The surface this nanobody covers, on an ABC transporter ATPase from Saprospiraceae, takes in the target's N-terminus, a short strand with its adjoining loop, and a helix near the C-terminus. All structures and effects on binding described here come from computational prediction, not from experiments.

Target sequence: MRNLLAFPDESRVWIYQADRPFEDGDIPKINADIESFCTQWTSHNHELKAIGGVMHDLFVVLVVDETNSSASGCSIDKSVSFVKSLELKYGRKLLERNNVAWLDQDEQLQITPLACLKAVVESGRVKMDTRVFDNLVTTRKDYISRWTVPLGESWMKRFVK

Starting binder: QVQLQESGGGLVEAGGSLRLSCLGSGLRSGFYEMGWFRQAPGKEREFVASIEWKGSGTNYADSVKGRFTISRDNAKNTVYLQMSSLKPEDTAVYYCAGFFPYLGVVWGQGTQVTVSS

Backbone model:
């Protein structure tokens, strides 16, 4: 996933969190499938640029520069169809939002069912300043600055009140 | 832990030059790109330049093309921003950013550049 930093601020971002981490042996294959998809996605429209990759062994991230394209209306349908193909090929659920990913004190990624988030906060394992992954960010600008945010500044805080 | 540390900021007269350095520590394996952003007081952080860690790809914001040059020394884990023909509007805090496979984006603490007229 190269050249992310140079993409326009308004570039569209899709983040798909797997139900569990990908196998290490699969990650190069998934990244190759993502690269192939991005190439085909933009091959008929030179105004489109797309990149993607696996992040944290857990997320499929896609970034599309649609700022100069008149054909942007089909982008989400194509990304969802591709992600469904990854689910089948690699045996993961990528379209469900049942889990919260967060960084512990050692900056190691942890996964907690959303339904259990309140209990994990009450136990002290997660605090209001714990950084959580906000997979609802939609722009490259927000992806590079707000993909992780303190729990207390996130939409997820309502599930612990 | 990957950490980024900027240096080389300071006060410089308009038309002058300055070289920023970004030293990475904990860079053990694969990374995608590194670059520079800047933020003037009361403004949003904006892209300045980036460089791929593999290959020779570079990118520049239009406002700095032809005046700024990004480069790297992989043996020293360091990215440089050579700034020339500096203007007062280049005054900002300059942040190093790195994009890494397992960490996402990592930010440095910033270094102040002030260009006097």
């Amino acid at each position: 996933m190269r050249n992310l930093l140079a993409f326009p601020d308004e570039s569209r971002v899709w983040i798909y969190q797997a139900d569990r981490p990908f196998e290490d042996g699969d990650i190069p294959k998934i990244n190759a499938d993502i690269e192939s998809f991005c190439t085909q996605w933009t091959s008929h429209n030179h105004e489109l640029k797309a990149i993607g990759g696996v992040m944290h062994d857990l997320f499929v991230v896609l970034v599309v520069d649609e700022t100069n394209s008149s054909a942007s209306g089909c982008s989400i349908d194509k990304s969802v169809s591709f992600v469904k193909s990854l689910e089948l090929k690699y045996g993961r659920k990528l379209l469900e939002r049942n889990n919260v990913a967060w960084l512990d004190q050692d900056e190691q990624l942890q996964i907690t069912p959303l339904a259990c988030l309140k209990a994990v906060v009450e136990s002290g394992r997660v605090k209001m300043d714990t950084r959580v992954f906000d997979n609802l960010v939609t722009t490259r600008k927000d992806y590079i600055s707000r993909w992780t945010v303190p729990l207390g500044e996130s939409w997820m805080k309502r599930f612990v009140k | 832990q990957v950490q980024l540390q900027e240096s080389g900021g300071g006060l410089v007269e308009a038309g002058g030059s300055l070289r920023l350095s970004c030293l990475g520590s904990g860079l053990r394996s694969g990374f995608y790109e590194m670059g520079w952003f800047r933020q003037a007081p009361g403004k949003e952080r904006e892209f300045v330049a980036s460089i791929e860690w593999k290959g020779s790809g570079t990118n520049y914001a239009d406002s700095v093309k032809g005046r700024f040059t990004i480069s790297r020394d992989n043996a020293k884990n360091t990215v440089y921003l050579q700034m020339s023909s500096l203007k007062p509007e280049d005054t900002a805090v300059y942040y190093c950013a790195g994009f890494f496979p397992y960490l996402g984006v990592v930010w440095g603490q910033g270094t102040q550049v002030t260009v006097s007229s």

Residues are numbered sequentially along each chain, without an antibody numbering scheme. Substitutions are always in the binder, and each round is compared with the best design so far, initially the starting one.

## Round 1

What does P101Q do in CDR3, where the proline makes no steady contact with the target?

Prediction: The calculation sees little difference, and the starting design stays. The glutamine only grazes target V54 and M55, and binder E52 loses its hydrogen bond to target N3.

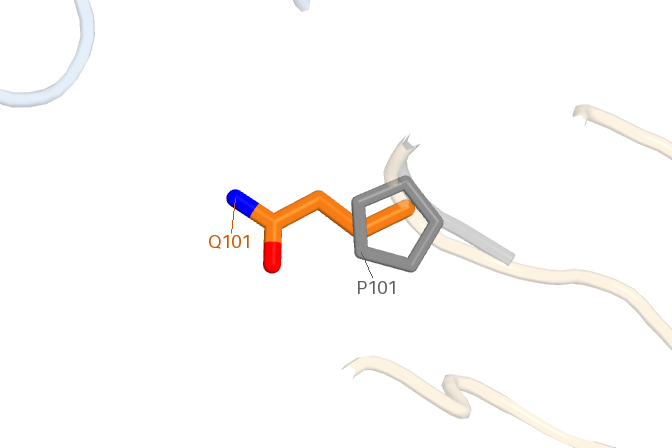
P101Q, with no target residue near enough to draw; close-ups show old side chains in gray, new ones in orange and target residues in blue. Here and below, any dashes link polar atoms that lie close in one sampled model; the discussion ignores those that don't recur across predictions.

## Round 2

In CDR3, G104 brushes target H56 and V105 rests against target I144. How does G104Y+V105P fare?

Prediction: It comes out far behind, with no reliable placement on the target. A bulky ring and a rigid proline may distort the loop.

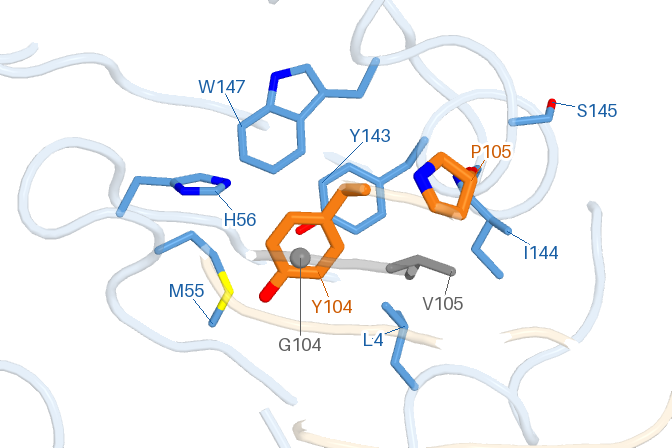
G104Y+V105P near target M55, H56 and I144.

## Round 3

In CDR2, S50 lightly touches target L5 and A6, while N59 hydrogen-bonds to target N3 and contacts A6. What follows from S50G+N59E?

Prediction: The calculation strongly disfavors the pair and finds no dependable binding mode. Glutamate lacks asparagine's hydrogen-bond donor, which may matter, though the glycine could also contribute.

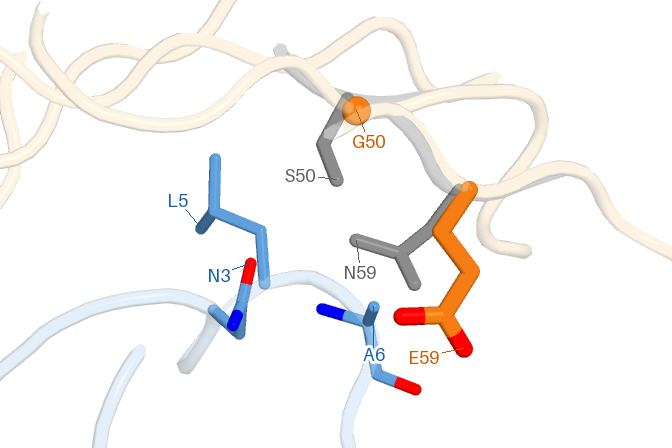
S50G+N59E laid onto the earlier pose, beside target N3, L5 and A6.

## Round 4

Y32 in CDR1 lies against target M1; in CDR3, A97 grazes target L5 and the Y102 backbone hydrogen-bonds to target H56. What about Y32W+A97G+Y102F?

Prediction: This variant falls far behind. Its position on the target is uncertain, so contacts cannot identify the cause.

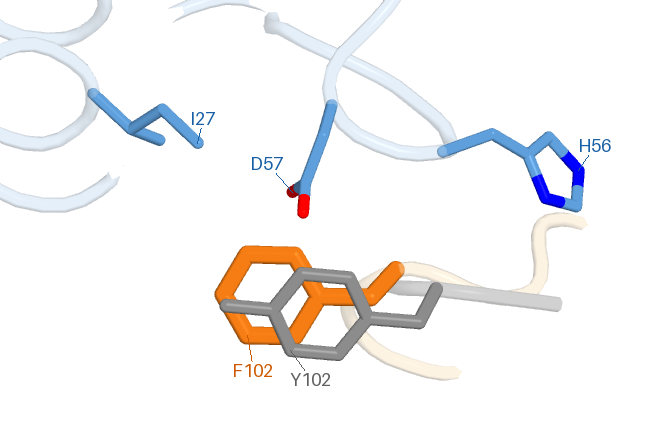
Y102F beside target I27, H56 and D57.

## Round 5

E33 in CDR1 hydrogen-bonds to the backbone of target N3, L4 and L5, and lies against N3 and L5. What does E33K do?

Prediction: Lysine is heavily disfavored, leaving no trustworthy complex. The carboxylate probably accepts hydrogen bonds from backbone NH groups at the start of the target's helix, which lysine cannot do.

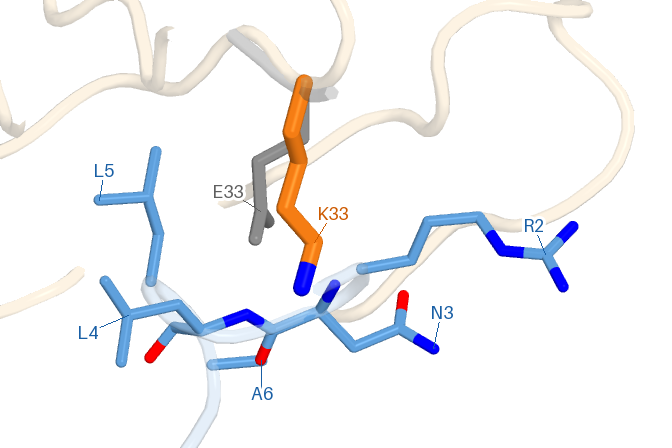
E33K laid onto the earlier pose, beside target R2 through A6.

## Round 6

Binder S50 and A97 both skim target L5, and S50 also skims A6. How does S50G+A97E compare?

Prediction: It ends up far behind, without a convincing pose. A charge beside the greasy leucine could be costly, but the glycine's share is unknown.

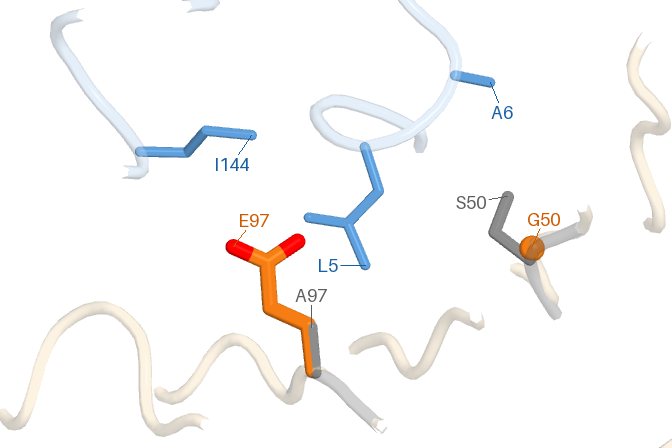
S50G+A97E laid onto the earlier pose, near target L5, A6 and I144.

## Round 7

F99 in CDR3 nestles against target M1, L4 and M55. What happens with F99D?

Prediction: Aspartate comes out ahead and is carried forward. It hydrogen-bonds to the backbone of target M1, while binder Q1 loses contact with target E107 and binder E52 loses its bond to target N3. A polar hold on the chain's end may outweigh the lost packing.

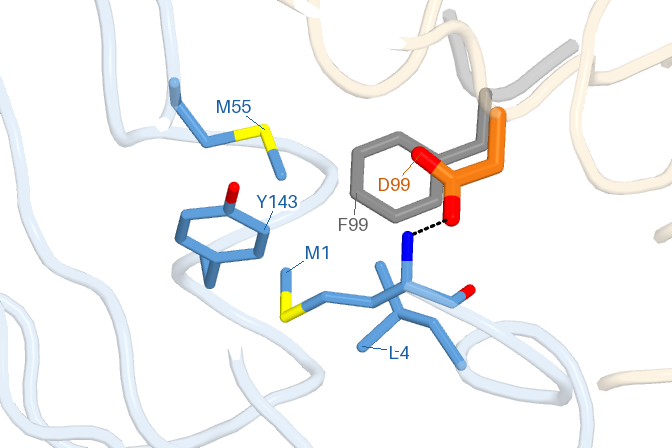
F99D among target M1, L4 and M55.

## Round 8

Binder G104 now just reaches target M55. What is the effect of G104F?

Prediction: The calculation disfavors it by a wide margin and cannot place the binder reliably. The loop may need glycine's small size or its unusual backbone freedom.

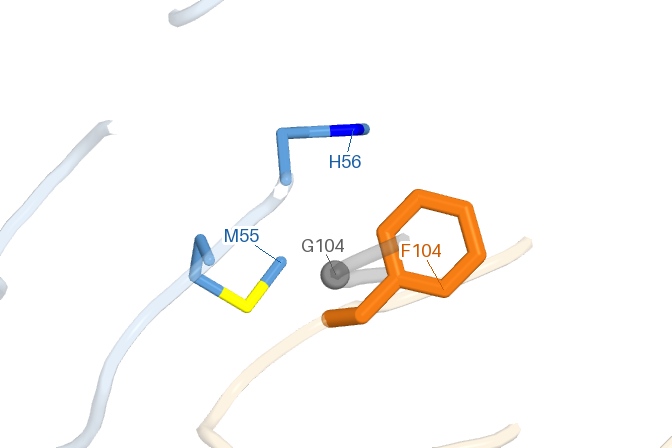
G104F near target M55 and H56.

## Round 9

In CDR3, Y102 and L103 each make a backbone hydrogen bond to target H56. Where does Y102R+L103I land?

Prediction: It lands far ahead, and both substitutions join F99D. The arginine keeps the backbone bond, lies along target D57 and forms salt bridges with target D24 and D57; the isoleucine only brushes H56. Matching this acidic patch is a plausible reason, though the substitutions came together.

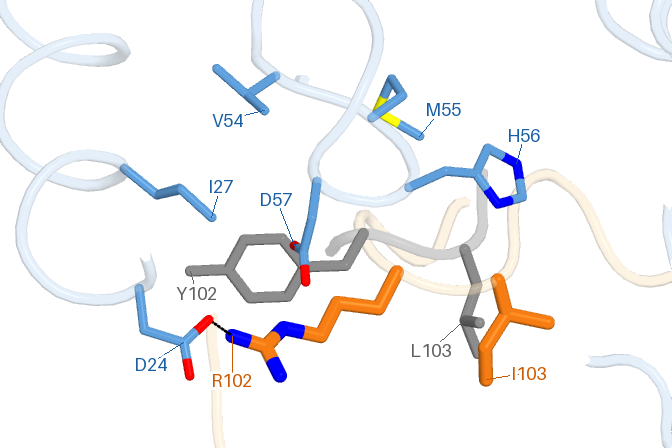
Y102R+L103I with target D24, H56 and D57.

## Round 10

Binder Y32 now lacks steady contact, D99 sits against target L4 and L5, and F100 in CDR3 grazes target M55. What does Y32Q+D99F+F100D bring?

Prediction: The set is favored and becomes the best design so far. Q32 hydrogen-bonds to the backbone of target M1, the restored F99 meets M1, L4 and M55, and D100 has no steady partner.

Elsewhere, binder E33 gains contact with target L4, P101 settles against target M55, and E52 takes over from E33 in bonding to the target's N3 backbone. Binder R102 loses its bridge to target D24. The design may benefit from having both a polar hold on M1 and aromatic packing, but no single substitution can be credited.

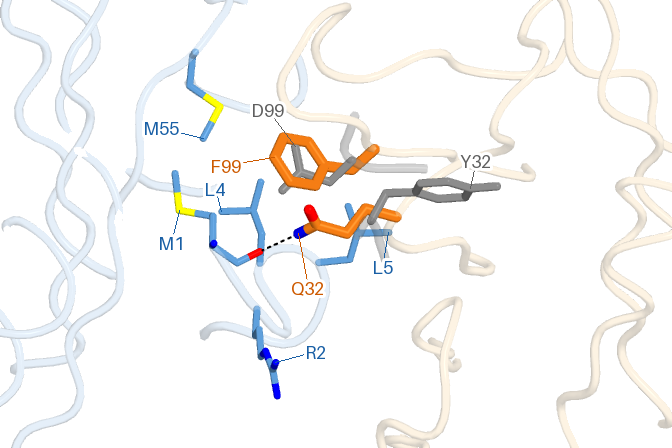
Y32Q+D99F beside target M1, L4 and M55.

## Round 11

Binder I103 makes only glancing contact with target H56. What does the reversal I103L do?

Prediction: The two come out about level, so isoleucine stays. Leucine touches H56 just as lightly, and binder E33 loses some contact with target L4. This suggests that arginine supplied most of round 9's gain.

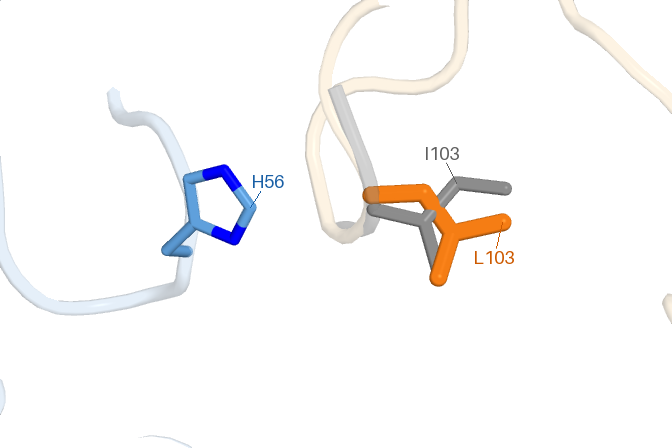
I103L next to target H56.

## Round 12

Binder E33 contacts target N3, L4 and L5, bonding to the L4 and L5 backbone. S50 skims target L5 and A6, and S56 in CDR2 has no steady partner. How does E33F+S50Y+S56R fare?

Prediction: It is strongly disfavored, with no credible pose. Losing the carboxylate may be enough, as in round 5, and the rings could add crowding.

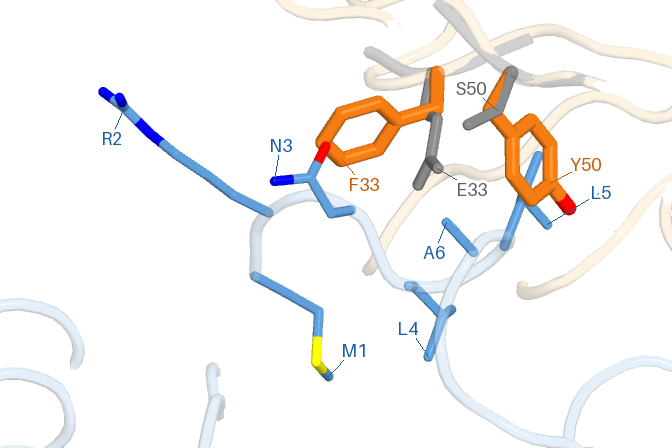
E33F+S50Y laid onto the earlier pose, beside target M1 through A6.

## Round 13

Binder S50 lightly touches target L5 and A6, while R102 forms a salt bridge with target D57 and a backbone bond to H56. What comes of S50R+R102A?

Prediction: The pair finishes far behind. R50 lies against target N3 and A6 and hydrogen-bonds to N3, while binder E52 and N59 lose their bonds to that residue. A102 keeps only the backbone bond. The lost salt bridge and the rearrangement around N3 could both contribute.

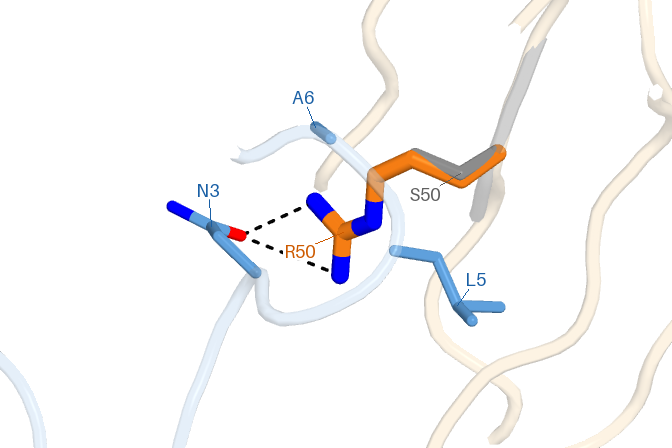
S50R with target N3, L5 and A6.

## Round 14

Binder E33 grips target N3 through L5, E52 contacts target R2 and bonds to the N3 backbone, and F99 meets target M1, L4 and M55. What about E33Y+E52Q+F99S?

Prediction: The calculation sharply disfavors it and yields no dependable complex. Every substitution alters a contact with the target's N-terminus, so their effects cannot be separated.

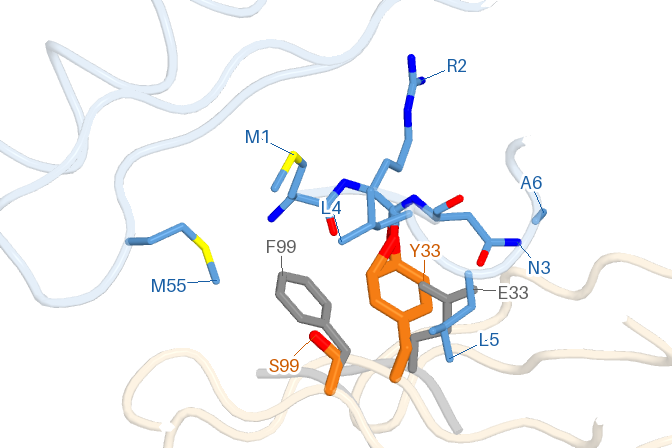
E33Y+F99S near target M1 through A6 and M55.

## Round 15

Binder F99 rests on target M1, L4 and M55, and G104 brushes target H56. How does F99L+G104Y compare?

Prediction: It comes out a long way behind. L99 keeps only target L4, while Y104 reaches the target's L103 and T148. Binder P101 loses target M55, and the bond to the target's N3 backbone passes from binder E52 to E33. The tyrosine may displace CDR3, consistent with round 8.

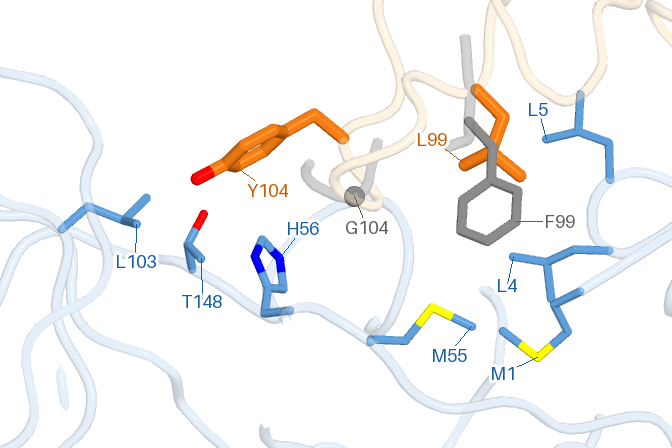
F99L+G104Y with target L4, M55, L103 and T148.

## Round 16

Binder P101 lies against target M55 and shares a backbone hydrogen bond with H56; S50 grazes target L5 and A6, and G104 grazes H56. What does S50G+P101R+G104Y do?

Prediction: It is heavily disfavored, and its placement is unreliable. A ring at 104 is again a suspect, although the other substitutions may contribute.

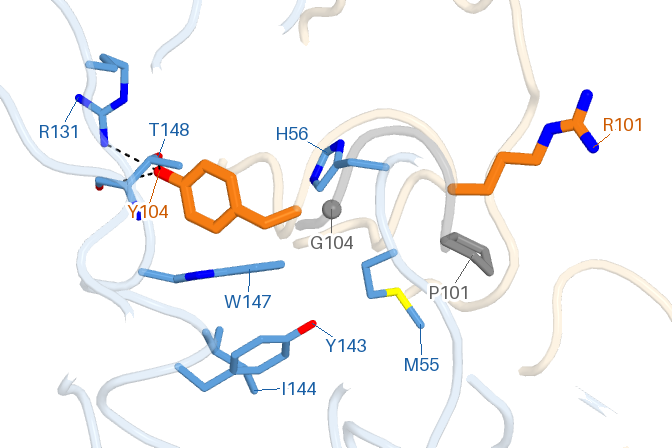
P101R+G104Y near target M55, H56 and I144.

## Round 17

Binder S56 has no steady contact, and F99 touches target M1, L4 and M55. What results from S56V+F99M?

Prediction: The calculation has no clear preference, and the pair is not adopted. V56 finds no steady partner, M99 keeps only target M1, and binder P101 loses target M55. The contacts do not explain why these losses cost so little.

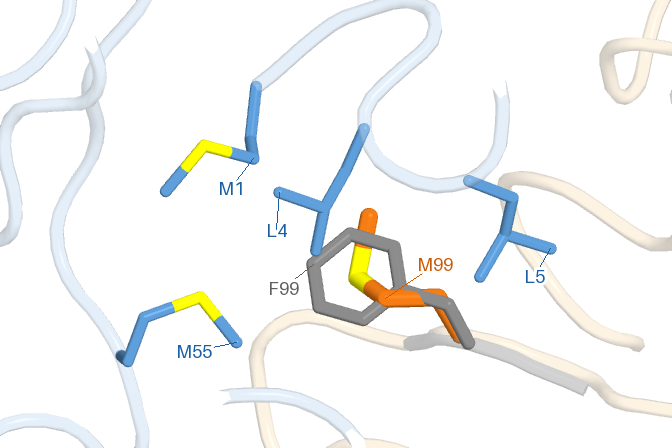
F99M among target M1, L4, L5 and M55.

## Round 18

G35 in CDR1 skims target L5, F99 contacts target M1, L4 and M55, and I103 brushes target H56. How does G35D+F99S+I103Y fare?

Prediction: It falls far behind, with no trustworthy pose. Burying aspartate near L5 is one possible cause, but none is isolated.

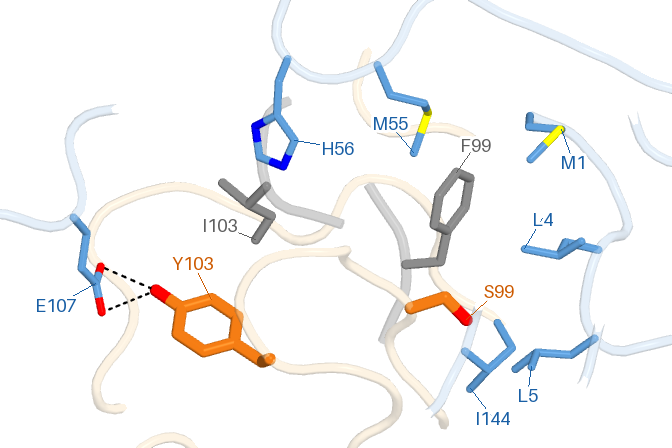
F99S+I103Y near target M1, L4, M55 and H56.

## The resulting design

The overall best is the round 10 design, which differs from the start by Y32Q+F100D+Y102R+L103I. It comes out far ahead of the start in the prediction, with a confidently modelled interface.

Final binder: QVQLQESGGGLVEAGGSLRLSCLGSGLRSGFQEMGWFRQAPGKEREFVASIEWKGSGTNYADSVKGRFTISRDNAKNTVYLQMSSLKPEDTAVYYCAGFDPRIGVVWGQGTQVTVSS

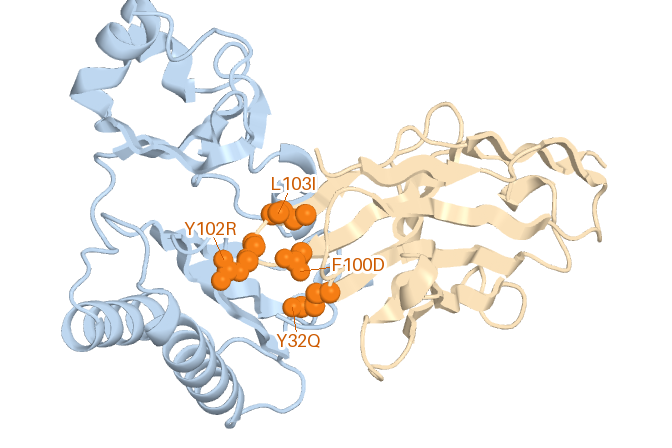
The final complex, with the target pale blue, the binder pale orange and side chains that differ from the start as orange spheres.

## What does this target want from a binder?

The predictions favor polar side chains along the target's N-terminus: glutamate at binder 33 for the L4 and L5 backbone, with Q32 bonding to M1, and E52 and N59 to N3. At 102 they favor arginine facing target D57, while the backbone at 101 and 102 engages target H56.

The framework supplies contacts that no round varied. Binder F37 and F47 cover target L5, F37 and W107 join CDR3's V105 around target I144, and E44 forms a salt bridge with target K141.

Binder position 99 is more adaptable: phenylalanine fits against target M1, L4 and M55, but aspartate is favored in an earlier setting and methionine appears tolerated. Isoleucine and leucine serve about equally at 103.

The predictions argue most directly against lysine at binder 33 and an aromatic ring in place of G104. Changes at 35, 50 and 97, beside target L5, also accompany large losses, but only in combinations, so keeping their small, uncharged side chains is a more tentative lesson.